The surface this binder covers is a stretch of exposed strands and loops, rich in aromatic side chains and dotted with charges of both signs. It belongs to a sialidase domain-containing protein from bacterium ADurb.Bin429. The binder is a minibinder of 78 residues: two helices lie across the surface, and a short strand pairs with the target's edge. Every structure and every binding effect here is computed, not measured, and any of them may be wrong.

The target sequence: MPCYPGTVRENYHEPHVVELPSGKLIGAIRVQDDSSAVVANAGVTPFSILMTASTDGGQTWTTAQPLNFHGSPPHLLRHSSGVLVMSYGYRQEPYGERIALSDDEGQRWQHDYILRDDAPDWDLGYPASVETADGSILTIYYQKPQASGDKCALLWSRWRLP

The starting design: QDEVMSIKDIDPEMKKAMKKAASRFKNVLKRGERRGGGRSKDNIEKALKAIKKFLKFLDDSDDGDDDDDPRFVFVVFN

Modelled complex:
């Protein structure tokens, strides 16, 4: 997979892939910057998500394209409605867990729907989502509940597409 | 969105969905663990241990553990 111009492979982390009914693969990749600011200097939001796709079973991939909104490791779910659901941790204030939605196979995303925004610090996320039998979505992640102080917990959210 | 569920009150279809979600979460955490990375590594490892226990609990669960009548399932790790 070719990197977005000005970024390097070392910036790319924790990819997740979903297959569409057509056989097309959609990939979401966490991008991270460090003190050298390579990602920021390339015009990409540091600590964000890039998209890529494959139409040949993962043999070749499109050049990674920035979504340019803040997000931690992404998880992709293809909902039975055809909407792609991206879950991600939000490791800036207000800390929590968020959702982005695409109705056009990942080309455009409506982002920053809030699942919760009550985490006390950045140490959170790594969400995973499934669709339940009635079409609702169940998302699991870790974060500190407000009542637990410094301890992390496994937390669940059940929600529906808007 | 912040519904609290007791494991004893969860119907079989929701248990199936929870098991599937927990399995996906485990795989997501494993990717984070392999980075060897950063200040999150300790909590990722603890979350992995906790979710593995949760998955085993769901697989081994019969109806014998209701002495406390727990209404919630929170898995807390340090």

On the target, Tyr126, Tyr142 and Trp156 form a greasy, aromatic floor under the helices. Around it sit the charged residues Arg91, Arg116, Asp118 and Asp123, with Trp122 near the loop that joins the helices. The reference is always the best design so far, and each mutant is compared with it.

### Mutant 1: F54T + F77H

This mutant carries F54T on the second helix and F77H on the binder's strand, and the pair is predicted to impair binding severely. In the reference, Phe54 lies against the target's Trp156, while Phe77 packs on Tyr142, Cys152 and Ala153 and its backbone pairs with Cys152. The model offers no reliable pose for the mutant. Both swaps give up a greasy aromatic ring for something more polar, which may be the trouble, but the two can't be separated. The reference stays.

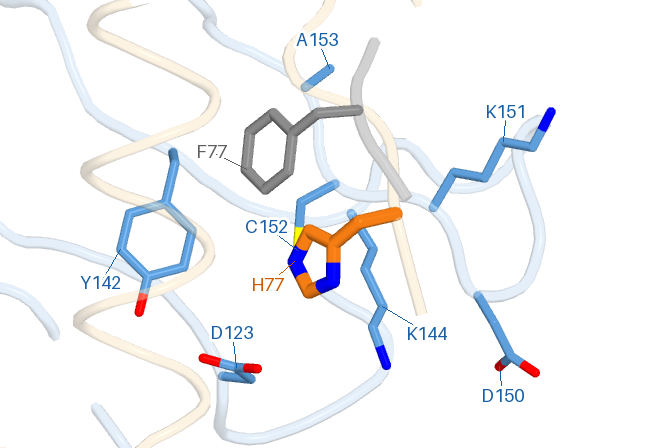
F77H laid onto the earlier design's pose near Tyr142, Cys152 and Ala153, with the old side chain gray, the new one orange and the target blue. Here and below, any dashes link polar atoms that lie close in one sampled model; some don't hold up in repeat predictions, and the text doesn't count them.

### Mutant 2: R39Y

With R39Y, in the loop between the helices, the mutant is inferior by the score. Arg39 packs on the target's Trp122, and so does the new tyrosine, so the listed contact doesn't explain the drop. What does disappear is a positive charge beside an electron-rich ring, and that is a possible reason. The arginine stays in the reference.

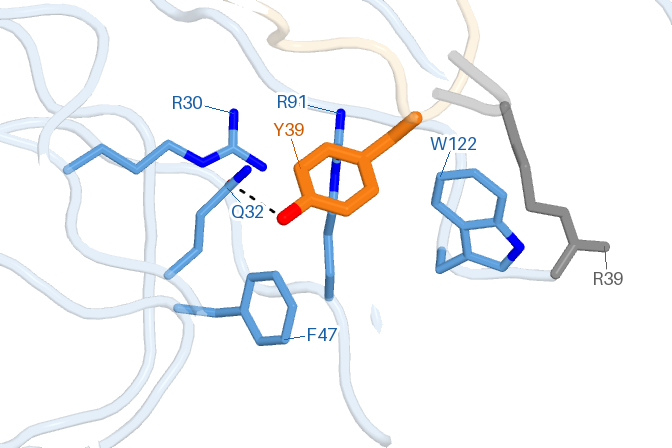
R39Y beside Trp122 and Arg91 of the target.

### Mutant 3: V28I

Next comes V28I, in the middle of the first helix, and it is predicted to impair binding. Val28 rests on the target's Tyr126. Isoleucine keeps that contact and adds His75 and Ala128, yet the extra reach doesn't pay. Perhaps the larger side chain is a tight fit here. Valine remains.

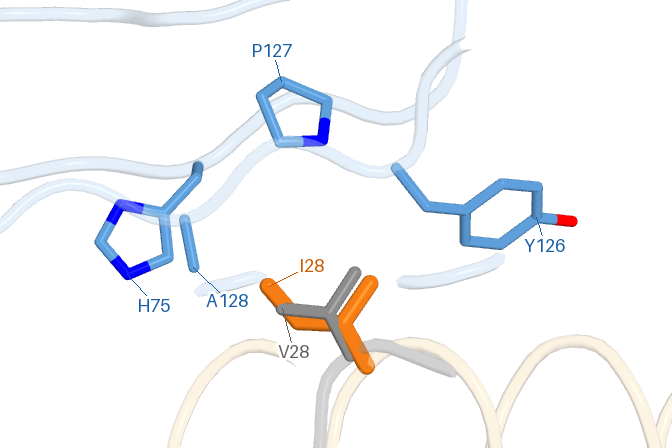
V28I over Tyr126, His75 and Ala128 of the target.

### Mutant 4: I44T

I44T, on the second helix, leaves the mutant far inferior by the score. In the reference, Ile44 packs on the target's Tyr126. Threonine is smaller and more polar, so it probably offers that ring a poorer greasy surface. No dependable pose comes back, so the new contacts can't be read. The reference is unchanged.

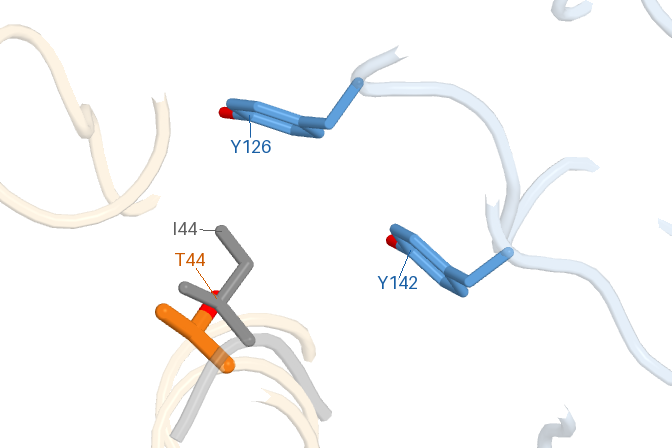
I44T near Tyr126 and Tyr142 of the target.

### Mutant 5: I44L

The same position now takes leucine, I44L, and again the swap is predicted to impair binding, though less drastically than threonine. Leucine is as greasy as isoleucine and about the same size, so neither property accounts for the loss. The difference in shape may matter against Tyr126, but without a trustworthy pose that is only a guess. Ile44 stays.

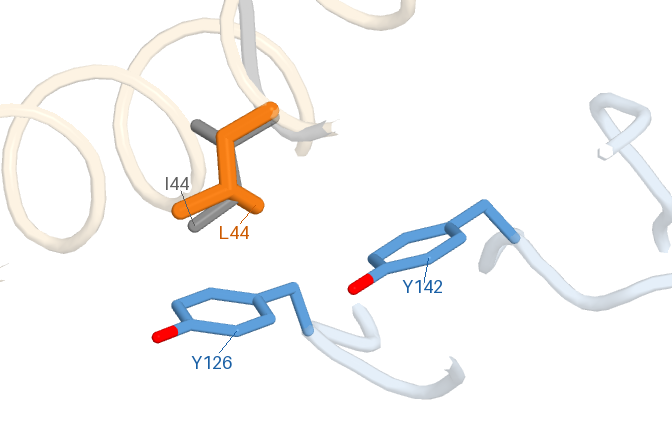
I44L near Tyr126 and Tyr142 of the target.

### Mutant 6: E13A + N43R

Two helix positions change here, E13A on the first and N43R on the second, and the mutant is much inferior by the score. Glu13 packs on the target's Ala133. Asn43 hydrogen-bonds to Asp123 and also touches Cys152. Arginine's charge should suit Asp123, so charge is no obvious culprit; its bulk might be. The pose is too uncertain to check, and either swap could be to blame. Neither is kept.

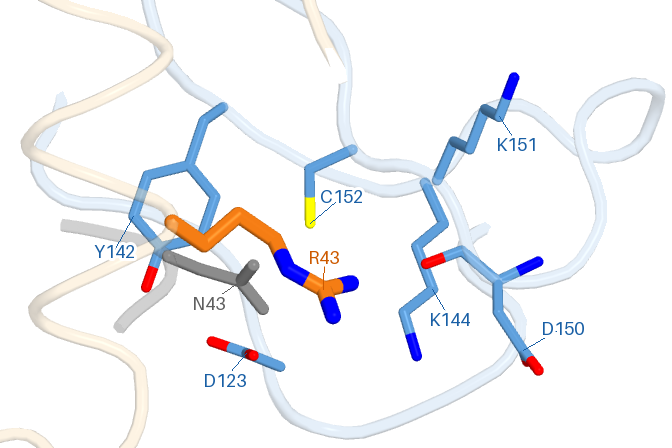
N43R laid onto the earlier design's pose, near Asp123, Tyr142 and Cys152 of the target.

### Mutant 7: D2E + R39M

D2E, near the start of the chain, joins R39M in the loop, and together they are predicted to impair binding. Asp2 forms a salt bridge with the target's Arg116, although Asp118 sits close by with the same charge as Asp2. Glutamate keeps the negative charge on a longer side chain. Methionine removes Arg39's positive charge near Trp122, as tyrosine did, which may contribute. With no confident pose and two swaps at once, the blame can't be assigned. Both are dropped.

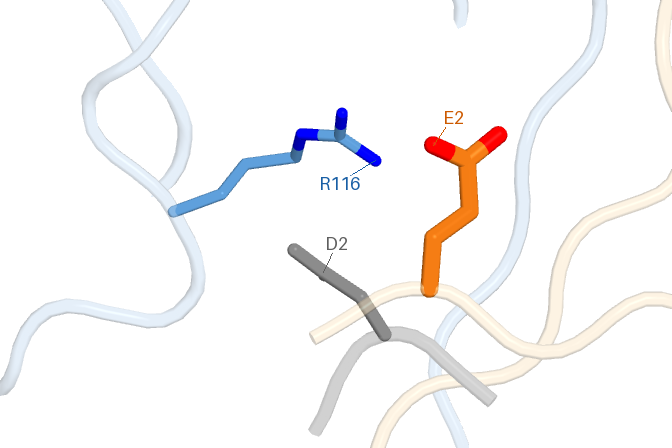
D2E beside Arg116 of the target.

### Mutant 8: V75R

V75R, on the binder's strand, is predicted to improve binding. Val75 contributes only a backbone hydrogen bond to the target's Leu154. Arginine adds a salt bridge with Asp118 and packs along Arg116, a neighbor of like charge. The strand's pairing shifts too: residue 75 now bonds through its backbone with Trp156 and Arg158, and Phe77 with Arg158. The new opposite-charge pair is a likely part of the gain. This mutant becomes the reference.

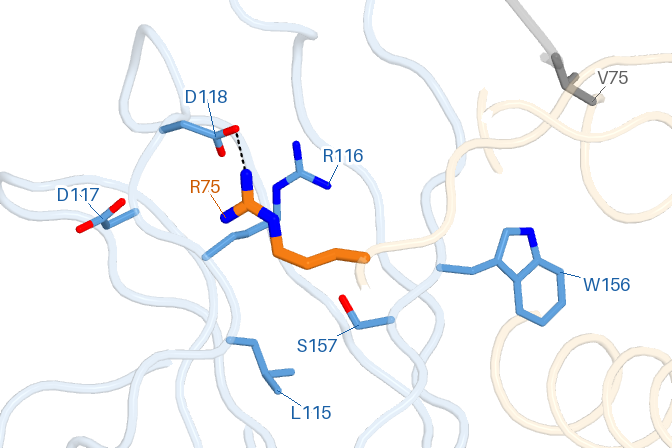
V75R near Arg116, Asp118 and Trp156 of the target, with the old binder laid onto the new pose.

### Mutant 9: F74L

One step back along the strand, F74L gives a mutant that is superior by the score. In the shifted strand, Phe74 packs on the target's Leu138 and Trp156. Leucine holds on to Trp156, gives up Leu138 and picks up Ser157. A smaller greasy side chain may simply fit better here. F74L is carried forward alongside V75R.

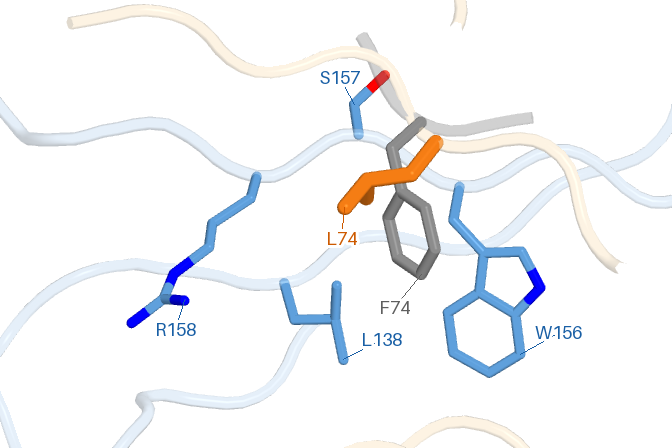
F74L against Trp156, Ser157 and Leu138 of the target.

### Mutant 10: K20R

K20R, on the first helix, leaves predicted binding about where it was. Lys20 packs on the target's Val130. Arginine does the same, and its side chain adds a hydrogen bond to the backbone of Glu131. Since charge and main contact are both preserved, a small effect is unsurprising. The reference keeps lysine.

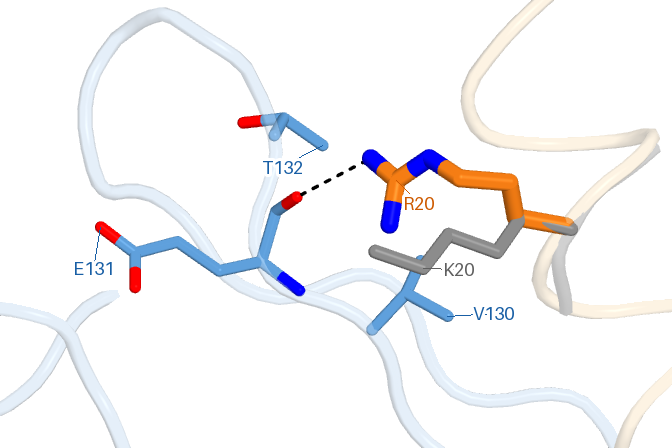
K20R over Val130 and Glu131 of the target.

### Mutant 11: S40H

At the start of the second helix, S40H is predicted to impair binding. Ser40 hydrogen-bonds to both Arg91 and Asp123 of the target. Histidine keeps the bond to Asp123 and packs on Trp122, but the one to Arg91 is gone. Nearby, Arg39 loses Trp122 and Asn43 loses Tyr142. The bulkier ring may be disturbing its neighbors. Serine stays in place.

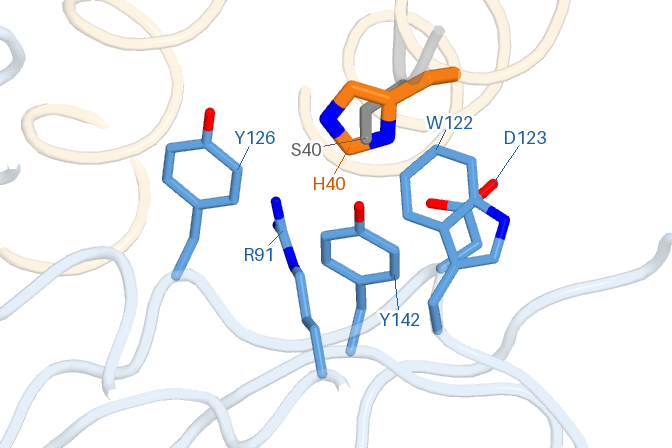
S40H among Arg91, Trp122 and Asp123 of the target.

### Mutant 12: K20E

Back at position 20, K20E reverses the charge, and by the score the mutant is level with the reference. Glutamate still packs on the target's Val130, as lysine and arginine do. Charge therefore seems to count for little at this spot, and the shared contact may be enough. The swap isn't adopted.

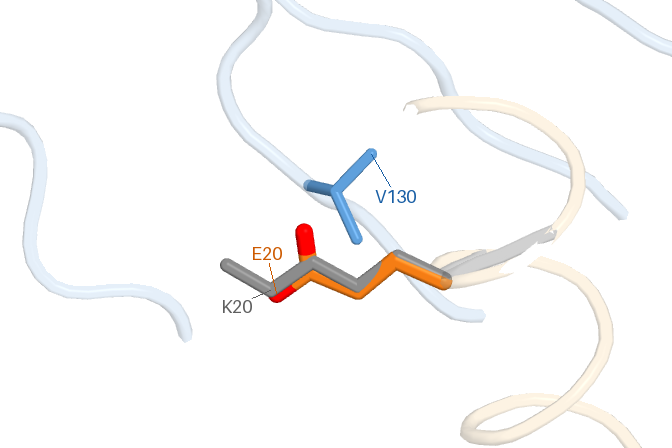
K20E over Val130 of the target.

### Mutant 13: S40D + F77H

This mutant pairs S40D on the second helix with F77H on the strand, and the combination is superior by the score. Asp40 trades serine's hydrogen bonds for a salt bridge with the target's Arg91, despite like-charged Asp123 close by. Phe77, which packs on Leu115 and Trp159 since the strand shifted, gives way to a histidine that keeps both contacts and hydrogen-bonds to Ser157 and to the backbone of Leu115. Added polar pairing may help at either site, but nothing here separates them. Both swaps enter the reference.

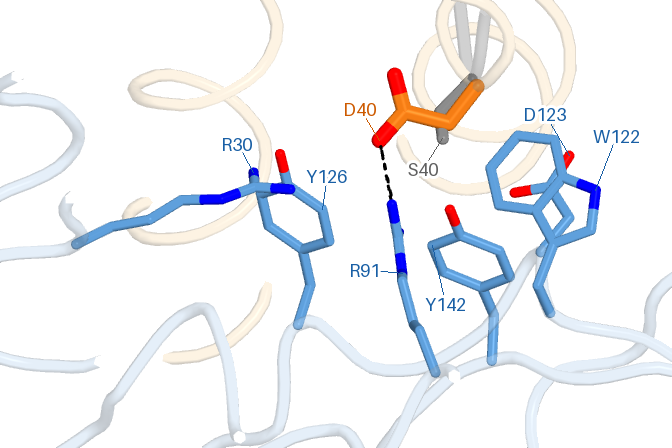
S40D beside Arg91, Trp122 and Asp123 of the target.

### Mutant 14: F72Y

F72Y, at the beginning of the strand, makes almost no difference to predicted binding. Both Phe72 and the new tyrosine pack on the target's Trp156, and Met14 of the binder gains a contact with Arg158. The aromatic ring is retained, which probably explains why so little changes. Phenylalanine stays.

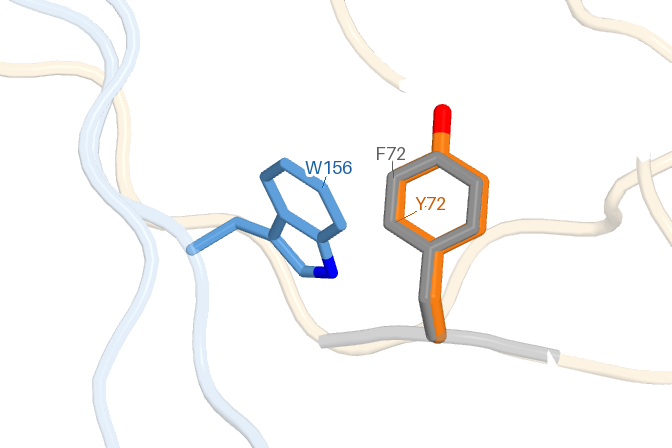
F72Y against Trp156 of the target.

### Mutant 15: V76D

V76D, also on the strand, is inferior by the score. Val76 makes only slight contact with the target's Arg158, whereas aspartate forms a salt bridge with it. Leu74 gains Arg158 as well, while Arg31 loses Glu14. On paper that looks like a fair trade, so the contacts don't account for the loss. The reference keeps valine.

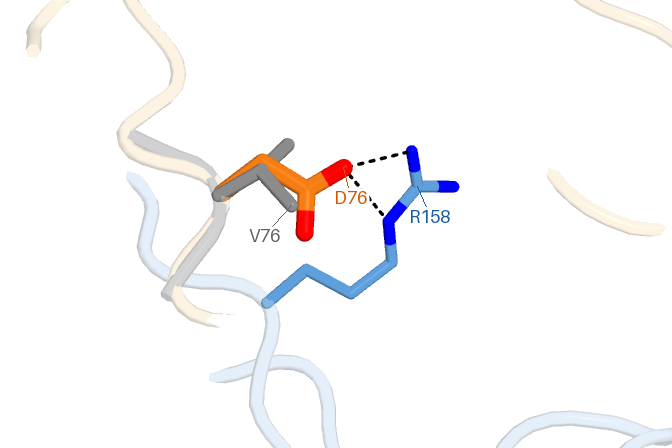
V76D beside Arg158 of the target.

### Mutant 16: R39F

Arg39 is tested once more, with R39F, and this swap is predicted to impair binding badly. Unlike tyrosine, phenylalanine leaves the target's Trp122 and packs on Tyr126 instead, and Asn43 loses Cys152. The missing positive charge is again a plausible factor, since each replacement tried here lacks it. Arginine holds its place.

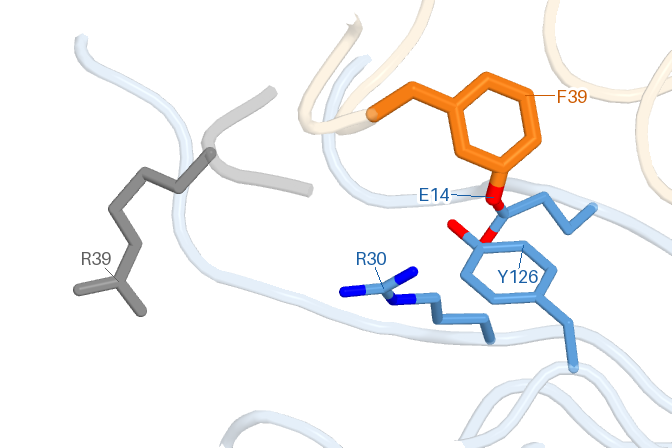
R39F near Tyr126, Arg30 and Glu14 of the target, with the old binder laid onto the new pose.

### Mutant 17: A47M

On the second helix, A47M yields a mutant with no clear edge either way. Ala47 packs on the target's Tyr142; the longer methionine also reaches Cys152 and Leu154. Meanwhile Asp40 loses its packing on Arg91 and Trp122, and Arg75 its packing on Arg116. Gains and losses may roughly cancel. Alanine remains.

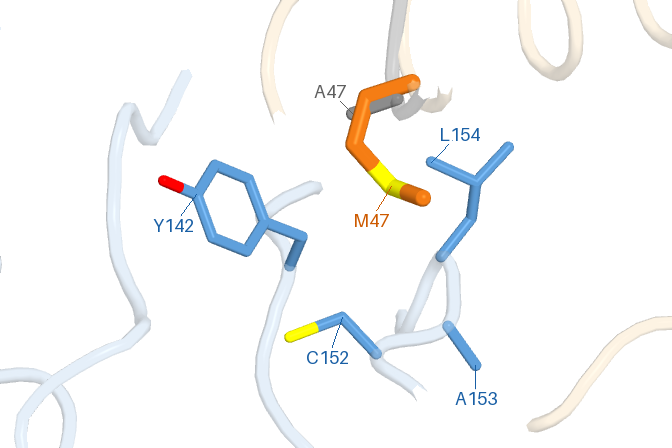
A47M over Tyr142, Cys152 and Leu154 of the target.

### Mutant 18: F25V + L29F

F25V and L29F change two neighboring turns of the first helix, and as a pair they are predicted to impair binding severely. Phe25 packs on Tyr126, Ile140, Tyr141 and Leu154 of the target; Leu29 packs on Tyr126 and Tyr142. One side chain shrinks and the other grows, which may upset the fit, but no reliable pose shows how, or which swap matters more. The reference stands.

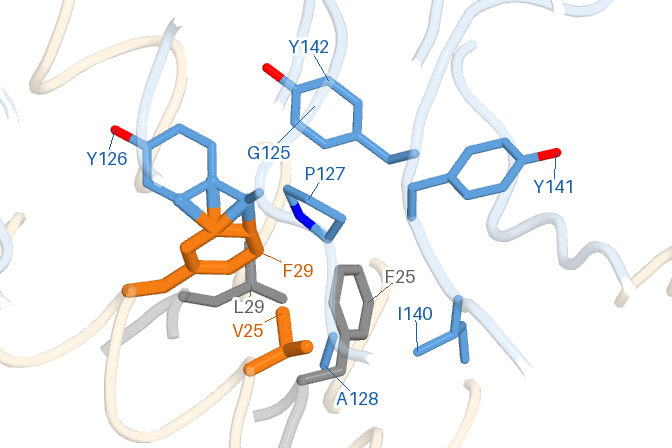
F25V and L29F near Tyr126, Ile140 and Tyr142 of the target.

### What this surface asks for

The best design overall is the mutant with S40D + F77H, which also carries V75R and F74L. It is predicted to bind far better than the starting design.

The final sequence: QDEVMSIKDIDPEMKKAMKKAASRFKNVLKRGERRGGGRDKDNIEKALKAIKKFLKFLDDSDDGDDDDDPRFVLRVHN

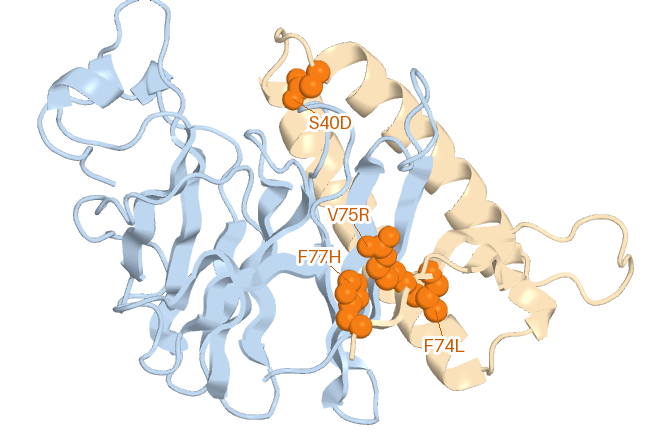
The whole final complex, target pale blue and binder pale orange, with the side chains changed from the start as orange spheres.

The predictions favor a greasy core from the helices. Phe25, Val28, Leu29 and Ile44 lie on or around the target's Tyr126, and Met18, Ala21 and Phe54 meet Trp156. Val28 and Ile44 look sensitive even to modest changes of size or shape. Phe25, Leu29 and Phe54 were changed only in pairs, so their individual weight stays open.

Around that core, charges want partners. Arg75 answers Asp118, Asp40 answers Arg91, and Asp2 pairs with Arg116. The case for Asp40 is tied to His77, which arrives with it. Histidine at 77 also appears in a failed pair, before the strand shifts, so its value may depend on its surroundings. At 39, arginine is favored over tyrosine and phenylalanine, and methionine fails in company.

On the strand, leucine is preferred to phenylalanine at 74, while either aromatic ring serves at 72. Positions 20 and 47 tolerate the swaps tried.

What to avoid, by these predictions, is a polar side chain at 44, extra bulk at 28, or the loss of arginine at 39. Nor should a new salt bridge be trusted on its own: V76D forms one and still scores worse.